User: The target is a phage-related protein from Streptococcus.

Target sequence: MHTIYFYKDKHGNQPVLDYMKELASLNSKDSRIKLNKLNDYIELLSQQGTRAGEPYIKHLEAEIWELRPLRDRILFVAWIDGSFVLLHHFVKKTQKTPRREIEKAKRELQDLKERGLKDEE

Starting nanobody sequence: EVQLVESGGGLVQAGGSLRLSCAASGFTVSDYKMYWYRQAPGKQRVVVASINIGGSLTYSNSVKGRFTISRDNAKNTVYLQMNSLKPEDTAVYYCARSAITEVKLEKHWGQGTQVTVSS

Structure prediction before any mutation:
């Protein structure tokens, strides 16, 4: 089993967790389906790591990986002791992951390397 | 304070049936995604079935059509009805709660119940 962490930026925002909370607060069938799929894919990552492979998980470049639940994309990295950190989410609009999302994930990873998984205020 | 207690395991002949129960305390089962996992000797613990917060069910391919996950909210209990059992279903079966905390995905496990299917 692999521990799954949620990235928190220096301003206290948690992009993946905040999105999941948003979906949970909506009262629609669509938001429930999305949330359930997100949970399923996060559990798959916890159970199998990156060995789950495509179509569930795709390596993008360098340290950046992508979870692929329905039309949502979650960018993540491997971390210490076989763990993973979920960085942020975006909605798929094209087949290729936009360059700006990959570059954002690289900045999030750099921030994570500098500050660690701190539970700071 | 979160506790999961499995029961209903045992020895059964191939083709037989068992019903596993997972009694939960310290939380409400309908507020969380609940899982049944199994671990065969020398193998990794793998998911068998799940029931989502909204009541949607999922099954692994190896048990579809034979096993049924359900829950009884009044008893705060999750069940696994296992029919048409095969020797390859022999494993320790675990109930699990999955919860999203502010830091990580957290799982709570029961102690497990042994299911042995003889040919």

Advisor: All structures and outcomes here are model-based predictions, untested by experiment.

User: Numbering each chain sequentially, the first trial changes the binder's Asn52 to Ser in CDR2 and Ser98 to Gly in CDR3. Does that help, hurt or make no difference?

Advisor: It is predicted to hurt. Neither the starting design nor this variant can be placed reliably on the target, so contacts cannot explain why.

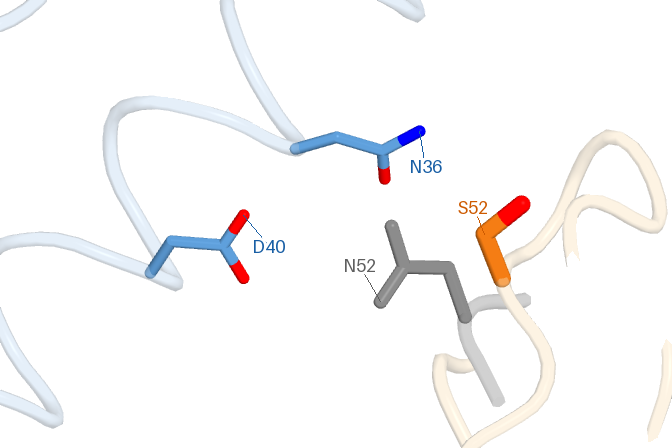
Asn52 to Ser, with the old side chain gray, the new one orange, and target residues Asn36 and Asp40 blue. Each close-up shows one of several predicted models, with close polar atoms joined by dashes; only those that persist from model to model count as bonds in the text.

User: With Lys104 to Phe in CDR3, is binding stronger or weaker?

Advisor: Weaker, in the prediction. An aromatic ring replaces a positive charge, and the binder's position remains uncertain.

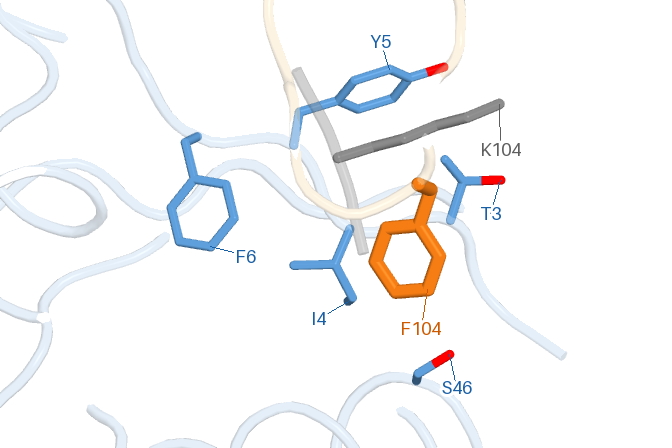
Lys104 to Phe, with target residues Thr3, Ile4, Tyr5 and Phe6.

User: Would Lys104 to Gln make the binder hold on more firmly?

Advisor: No, the expected hold is less firm. Both replacements remove lysine's charge, but without a dependable structure, that is only a possible cause.

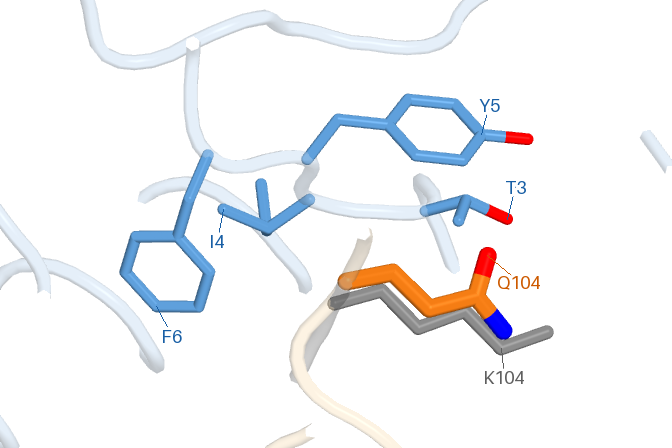
Lys104 to Gln, with target residues Thr3, Ile4, Tyr5 and Phe6.

User: How does Leu105 to Arg in CDR3 rate?

Advisor: It hurts predicted binding. A hydrophobic side chain becomes charged, with no trustworthy contacts to compare.

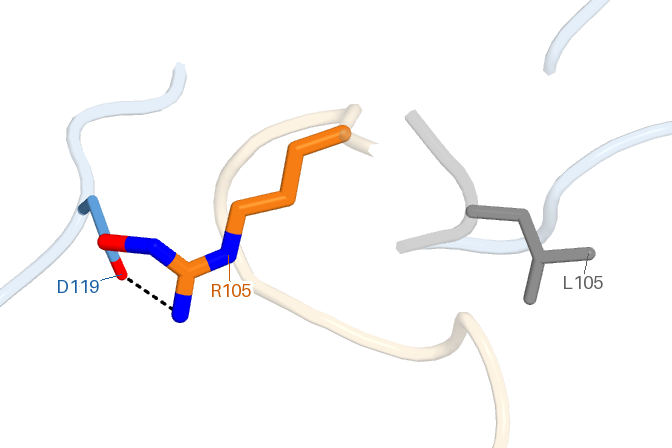
Leu105 to Arg, with the old binder overlaid on the new pose and target Asp119 shown.

User: Stronger or weaker with Thr101 to Ser, also in CDR3?

Advisor: Weaker, as modelled. Serine keeps the hydroxyl and drops a methyl group, but the unresolved interface offers no explanation.

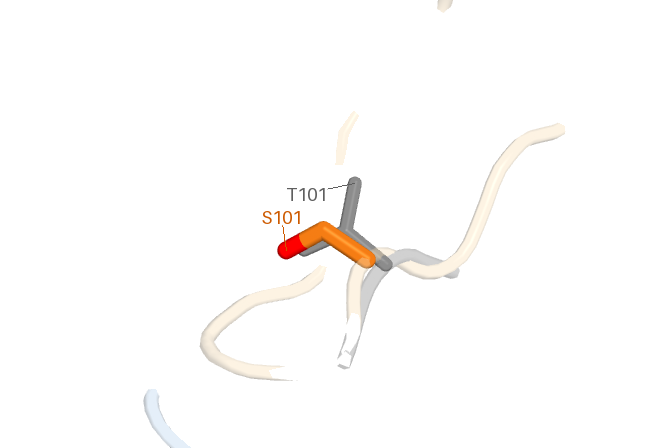
Thr101 to Ser, with no target residue near enough to draw.

User: Would Tyr35 to Lys in CDR1 give a firmer grip?

Advisor: No, a looser one is predicted. A flexible, charged chain replaces the aromatic ring, and neither version docks convincingly.

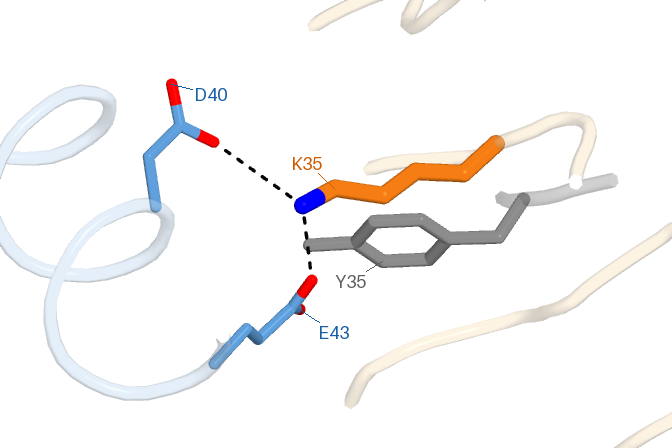
Tyr35 to Lys, with target residues Asp40 and Glu43.

User: Does Lys33 to His in CDR1, together with Ser98 to Arg, help or hurt?

Advisor: The pair is computed to hurt. Placement is still unclear, and the two effects cannot be separated.

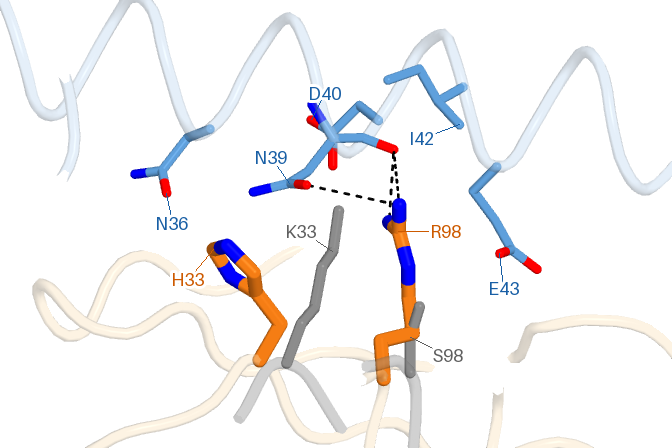
Lys33 to His and Ser98 to Arg, with target residues Asn36, Asn39, Asp40 and Glu43.

User: Is binding stronger or weaker with Ser98 to Gly alone?

Advisor: Predicted binding is weaker, even with Asn52 intact. Glycine may loosen the loop, though no reliable structure supports that. The starting sequence remains the best design so far.

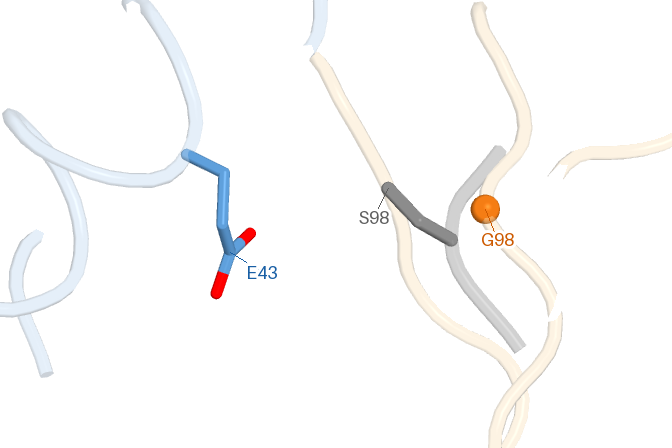
Ser98 to Gly, with target Glu43.

User: Would Ile53 to Pro in CDR2 change how firmly it holds?

Advisor: Yes, a firmer hold is predicted, making this the best design so far. The binder now takes a well-defined position, yet Pro53 makes no lasting contact with the target. Proline restricts the backbone, so it may act by shaping CDR2.

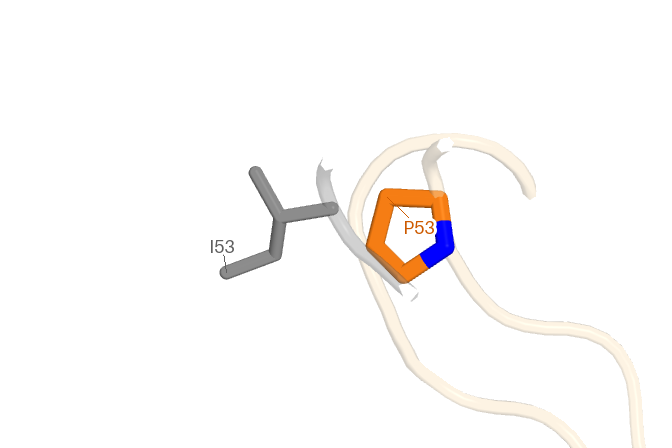
Ile53 to Pro, with no target residue near enough to draw.

User: Keeping Pro53, how does Leu105 to Trp rate?

Advisor: It hurts predicted binding badly. Leu105 forms a backbone hydrogen bond with target Ile4 and nestles against Ile4 and Glu43. With tryptophan, the binder's placement becomes uncertain, suggesting that this spot suits leucine's shape better than a large ring.

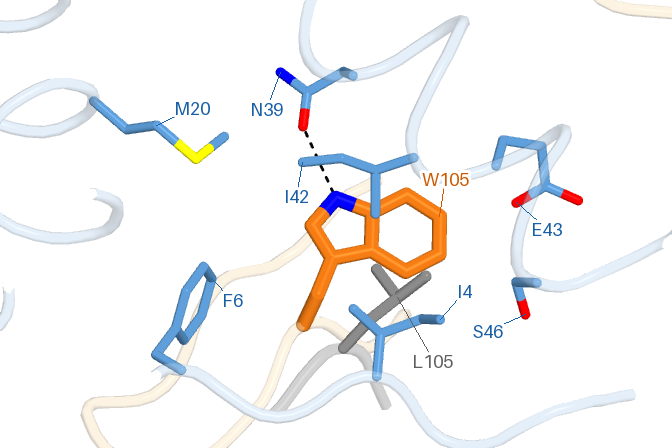
Leu105 to Trp, with target residues including Ile4, Phe6, Ile42 and Glu43.

User: Stronger or weaker with Val103 to Thr in CDR3?

Advisor: Weaker, by prediction. Val103 rests against target Tyr5 and pairs its backbone with that of Phe6. Threonine has a similar shape and could make the same backbone bond, yet the variant cannot be positioned with certainty. The contacts leave the cause open.

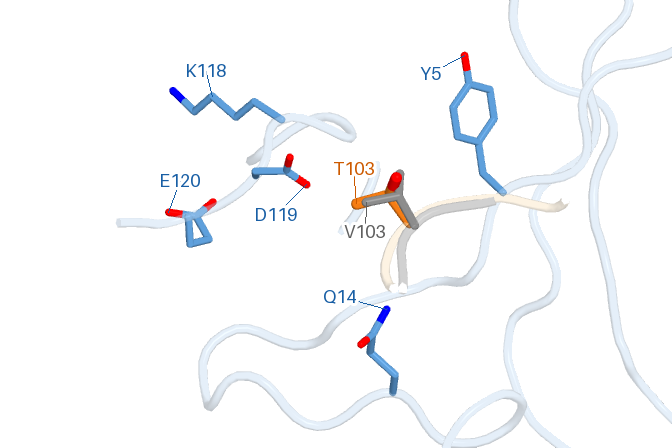
Val103 to Thr, with target residues including Tyr5, Gln14 and Asp119.

User: Would Lys107 to Arg in CDR3 hold the target more firmly?

Advisor: No, about as firmly as before in the model, so lysine stays. Both side chains lie against target Met1 and form a salt bridge with Glu43. Arginine adds a hydrogen bond to target Ser46 without evident benefit.

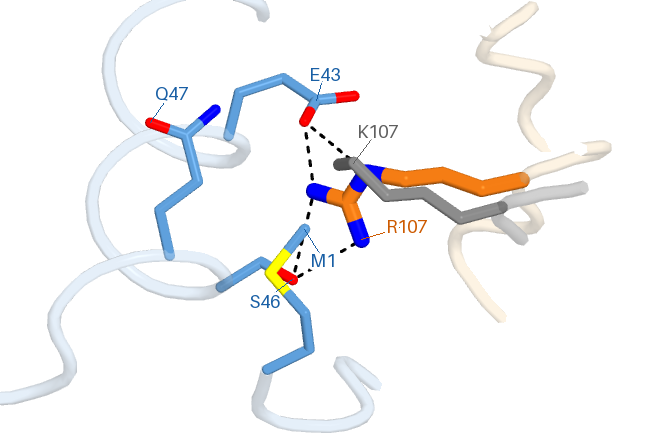
Lys107 to Arg, with target residues Met1, Glu43, Ser46 and Gln47.

User: Does Leu105 to Ile help or hurt?

Advisor: It is predicted to hurt. Leucine fits against target Ile4 and Glu43, whereas isoleucine leaves the binder's position in doubt. The two are equal in size, but isoleucine branches nearer the backbone, so shape seems to matter beyond hydrophobicity.

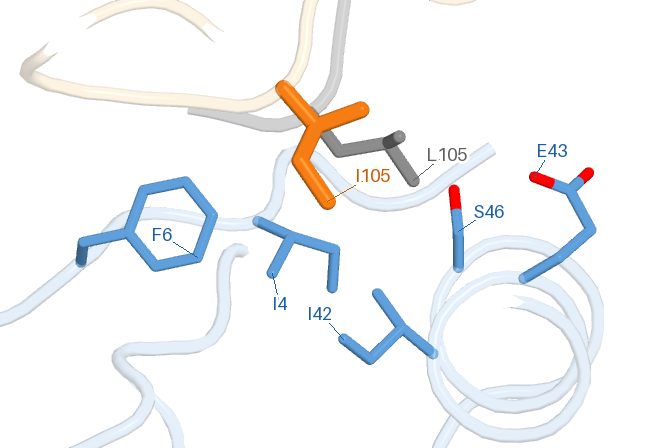
Leu105 to Ile, with target residues Ile4, Phe6, Ile42, Glu43 and Ser46.

User: Stronger or weaker with Lys33 to Arg?

Advisor: Stronger, as computed, and Arg33 joins Pro53 in the best design so far. Arginine keeps lysine's salt bridge to Asp40 on a target helix and also leans against neighbouring Asn39. Its broad, flat charged group may suit that surface better.

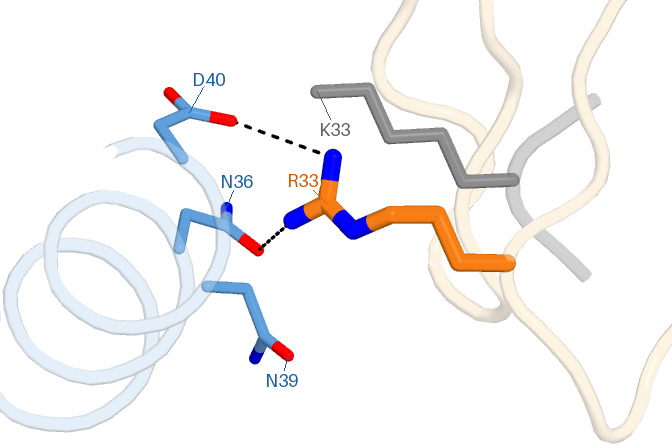
Lys33 to Arg, with target residues Asn36, Asn39 and Asp40.

User: Would Gly54 to Glu in CDR2, together with Lys107 to Trp, give a firmer hold?

Advisor: Yes, a far firmer one is predicted, and both enter the best design so far. Gly54 has no stable contact, and Glu54 only grazes target Asn36. Trp107 gives up the salt bridge to target Glu43, but spreads across Met1, Glu43, Ser46 and Gln47 and hydrogen bonds to Ser46.

Elsewhere, the binder's Tyr35 gains packing and a hydrogen bond with target Gln47, and Ser98 settles against Glu43, while Val103 loses touch with target Asp119. The broad tryptophan ring is a plausible source of the gain, but neither replacement is tried alone.

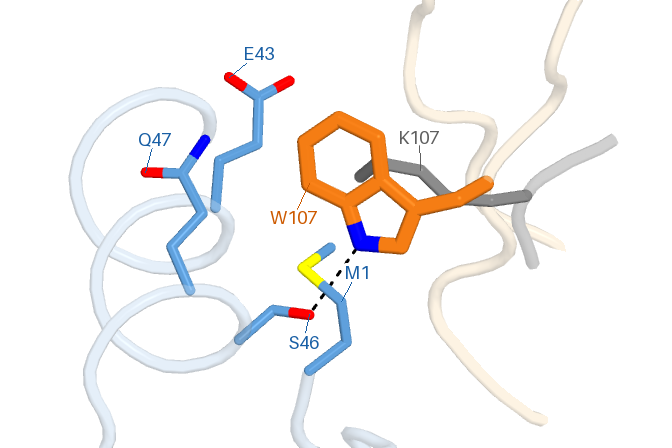
Lys107 to Trp, with target residues Met1, Glu43, Ser46 and Gln47.

User: How does Tyr35 to Leu with Ser98 to Met rate?

Advisor: The pair hurts modelled binding severely. Tyr35 presses against and hydrogen bonds to target Glu43 and Gln47, and Ser98 does the same with Glu43. The variant has no dependable placement. Losing both hydroxyls beside this polar helix face is a likely cause, though each replacement's share is unknown.

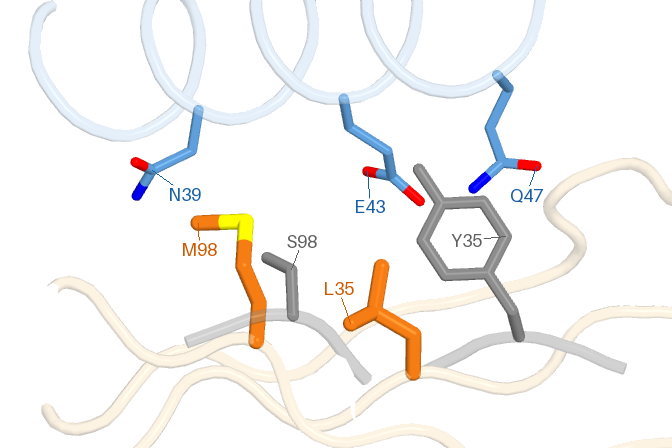
Tyr35 to Leu and Ser98 to Met, with target residues Asn39, Glu43 and Gln47.

User: Stronger or weaker with Arg33 to Tyr plus Trp107 to Lys?

Advisor: Much weaker, in the prediction. Tyr33 trades the salt bridge with target Asp40 for packing and hydrogen bonds with Asn36 and Asn39. Lys107 keeps touching target Met1 and restores the Glu43 salt bridge, but lets go of Ser46 and Gln47.

The binder's Tyr35 also loses its hydrogen bonds to Glu43 and Gln47, and new contacts from its Tyr37, Asn52 and Glu54 apparently fail to compensate. Either replacement, or both, could be responsible.

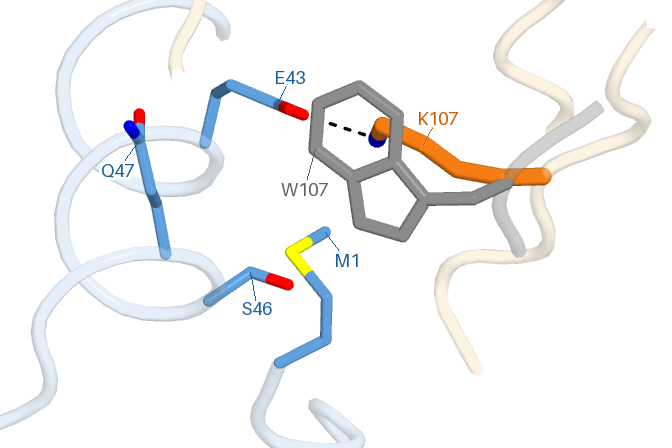
Trp107 to Lys, with target residues Met1, Glu43, Ser46 and Gln47.

User: Would Val103 to Asn make the binder grip more firmly?

Advisor: No, the expected grip is about the same, so valine stays. Asparagine keeps the backbone bond to target Phe6 but loses the packing against Tyr5 and Glu120, while the binder's Ile100 gains contact with target Leu17. A polar side chain is therefore tolerated in this design, so polarity alone is unlikely to explain the threonine result.

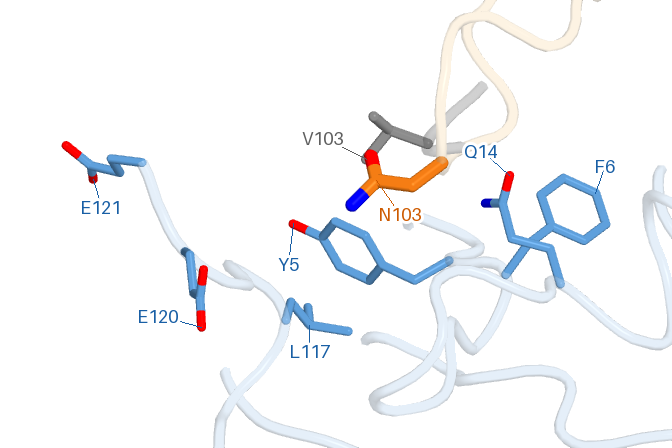
Val103 to Asn, with target residues including Tyr5, Phe6, Gln14 and Glu120.

User: Does Tyr35 to Val with Thr101 to Ser help or hurt?

Advisor: It hurts computed binding. Val35 only brushes target Glu43, losing tyrosine's hydrogen bonds to Glu43 and Gln47, while position 101 makes slight contact either way. The binder's framework residues Tyr37 and Val47 also part from target Gln47, although its Arg33 and Asn52 gain contacts. The missing tyrosine looks important, but Thr101 to Ser alone is unfavorable in the starting design, so both may contribute.

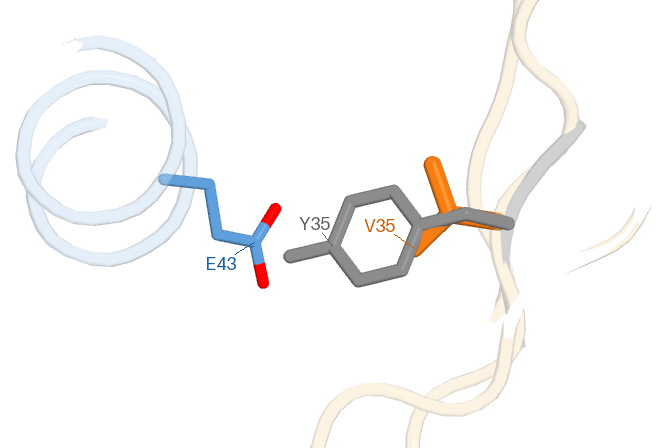
Tyr35 to Val, with the old binder overlaid on the new pose and target Glu43 shown.

User: Which design is best overall?

Advisor: The one carrying Lys33 to Arg, Ile53 to Pro, Gly54 to Glu and Lys107 to Trp. It is predicted to bind far better than the start, with a confidently modelled interface.

Final sequence: EVQLVESGGGLVQAGGSLRLSCAASGFTVSDYRMYWYRQAPGKQRVVVASINPEGSLTYSNSVKGRFTISRDNAKNTVYLQMNSLKPEDTAVYYCARSAITEVKLEWHWGQGTQVTVSS

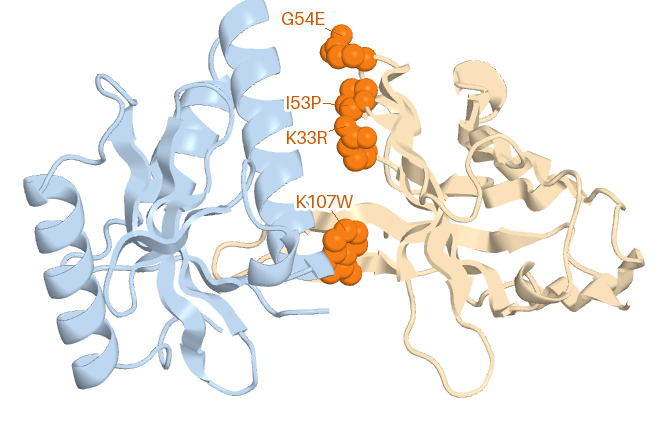
The final complex, with the target pale blue, the binder pale orange, and side chains that differ from the start as orange spheres.

User: What does this target want from a binder?

Advisor: The predictions favor a CDR3 that runs along the target's strand, with the backbones of Val103 and Leu105 bonded to target Phe6 and Ile4. Leucine is preferred at 105 over arginine, tryptophan and isoleucine, while 103 accepts valine or asparagine but fares worse with threonine. Lys104 lies against target Tyr5 and is preferred over phenylalanine or glutamine in the starting design. Ile100 meets target Phe6 and Met20, and Glu102 pairs with target Lys21, though neither is varied.

On the target's helical face, they favor arginine at 33 opposite Asp40, tyrosine at 35 for Glu43 and Gln47, and a small hydroxyl-bearing residue at 98 beside Glu43. Tryptophan at 107, introduced alongside Glu54, covers the patch between that face and target Met1. Proline at 53 appears to help indirectly.

The changes to avoid, by these predictions, are reshaping Leu105, stripping the hydrogen-bonding groups from 35 and 98, and giving up Arg33 and Trp107 together.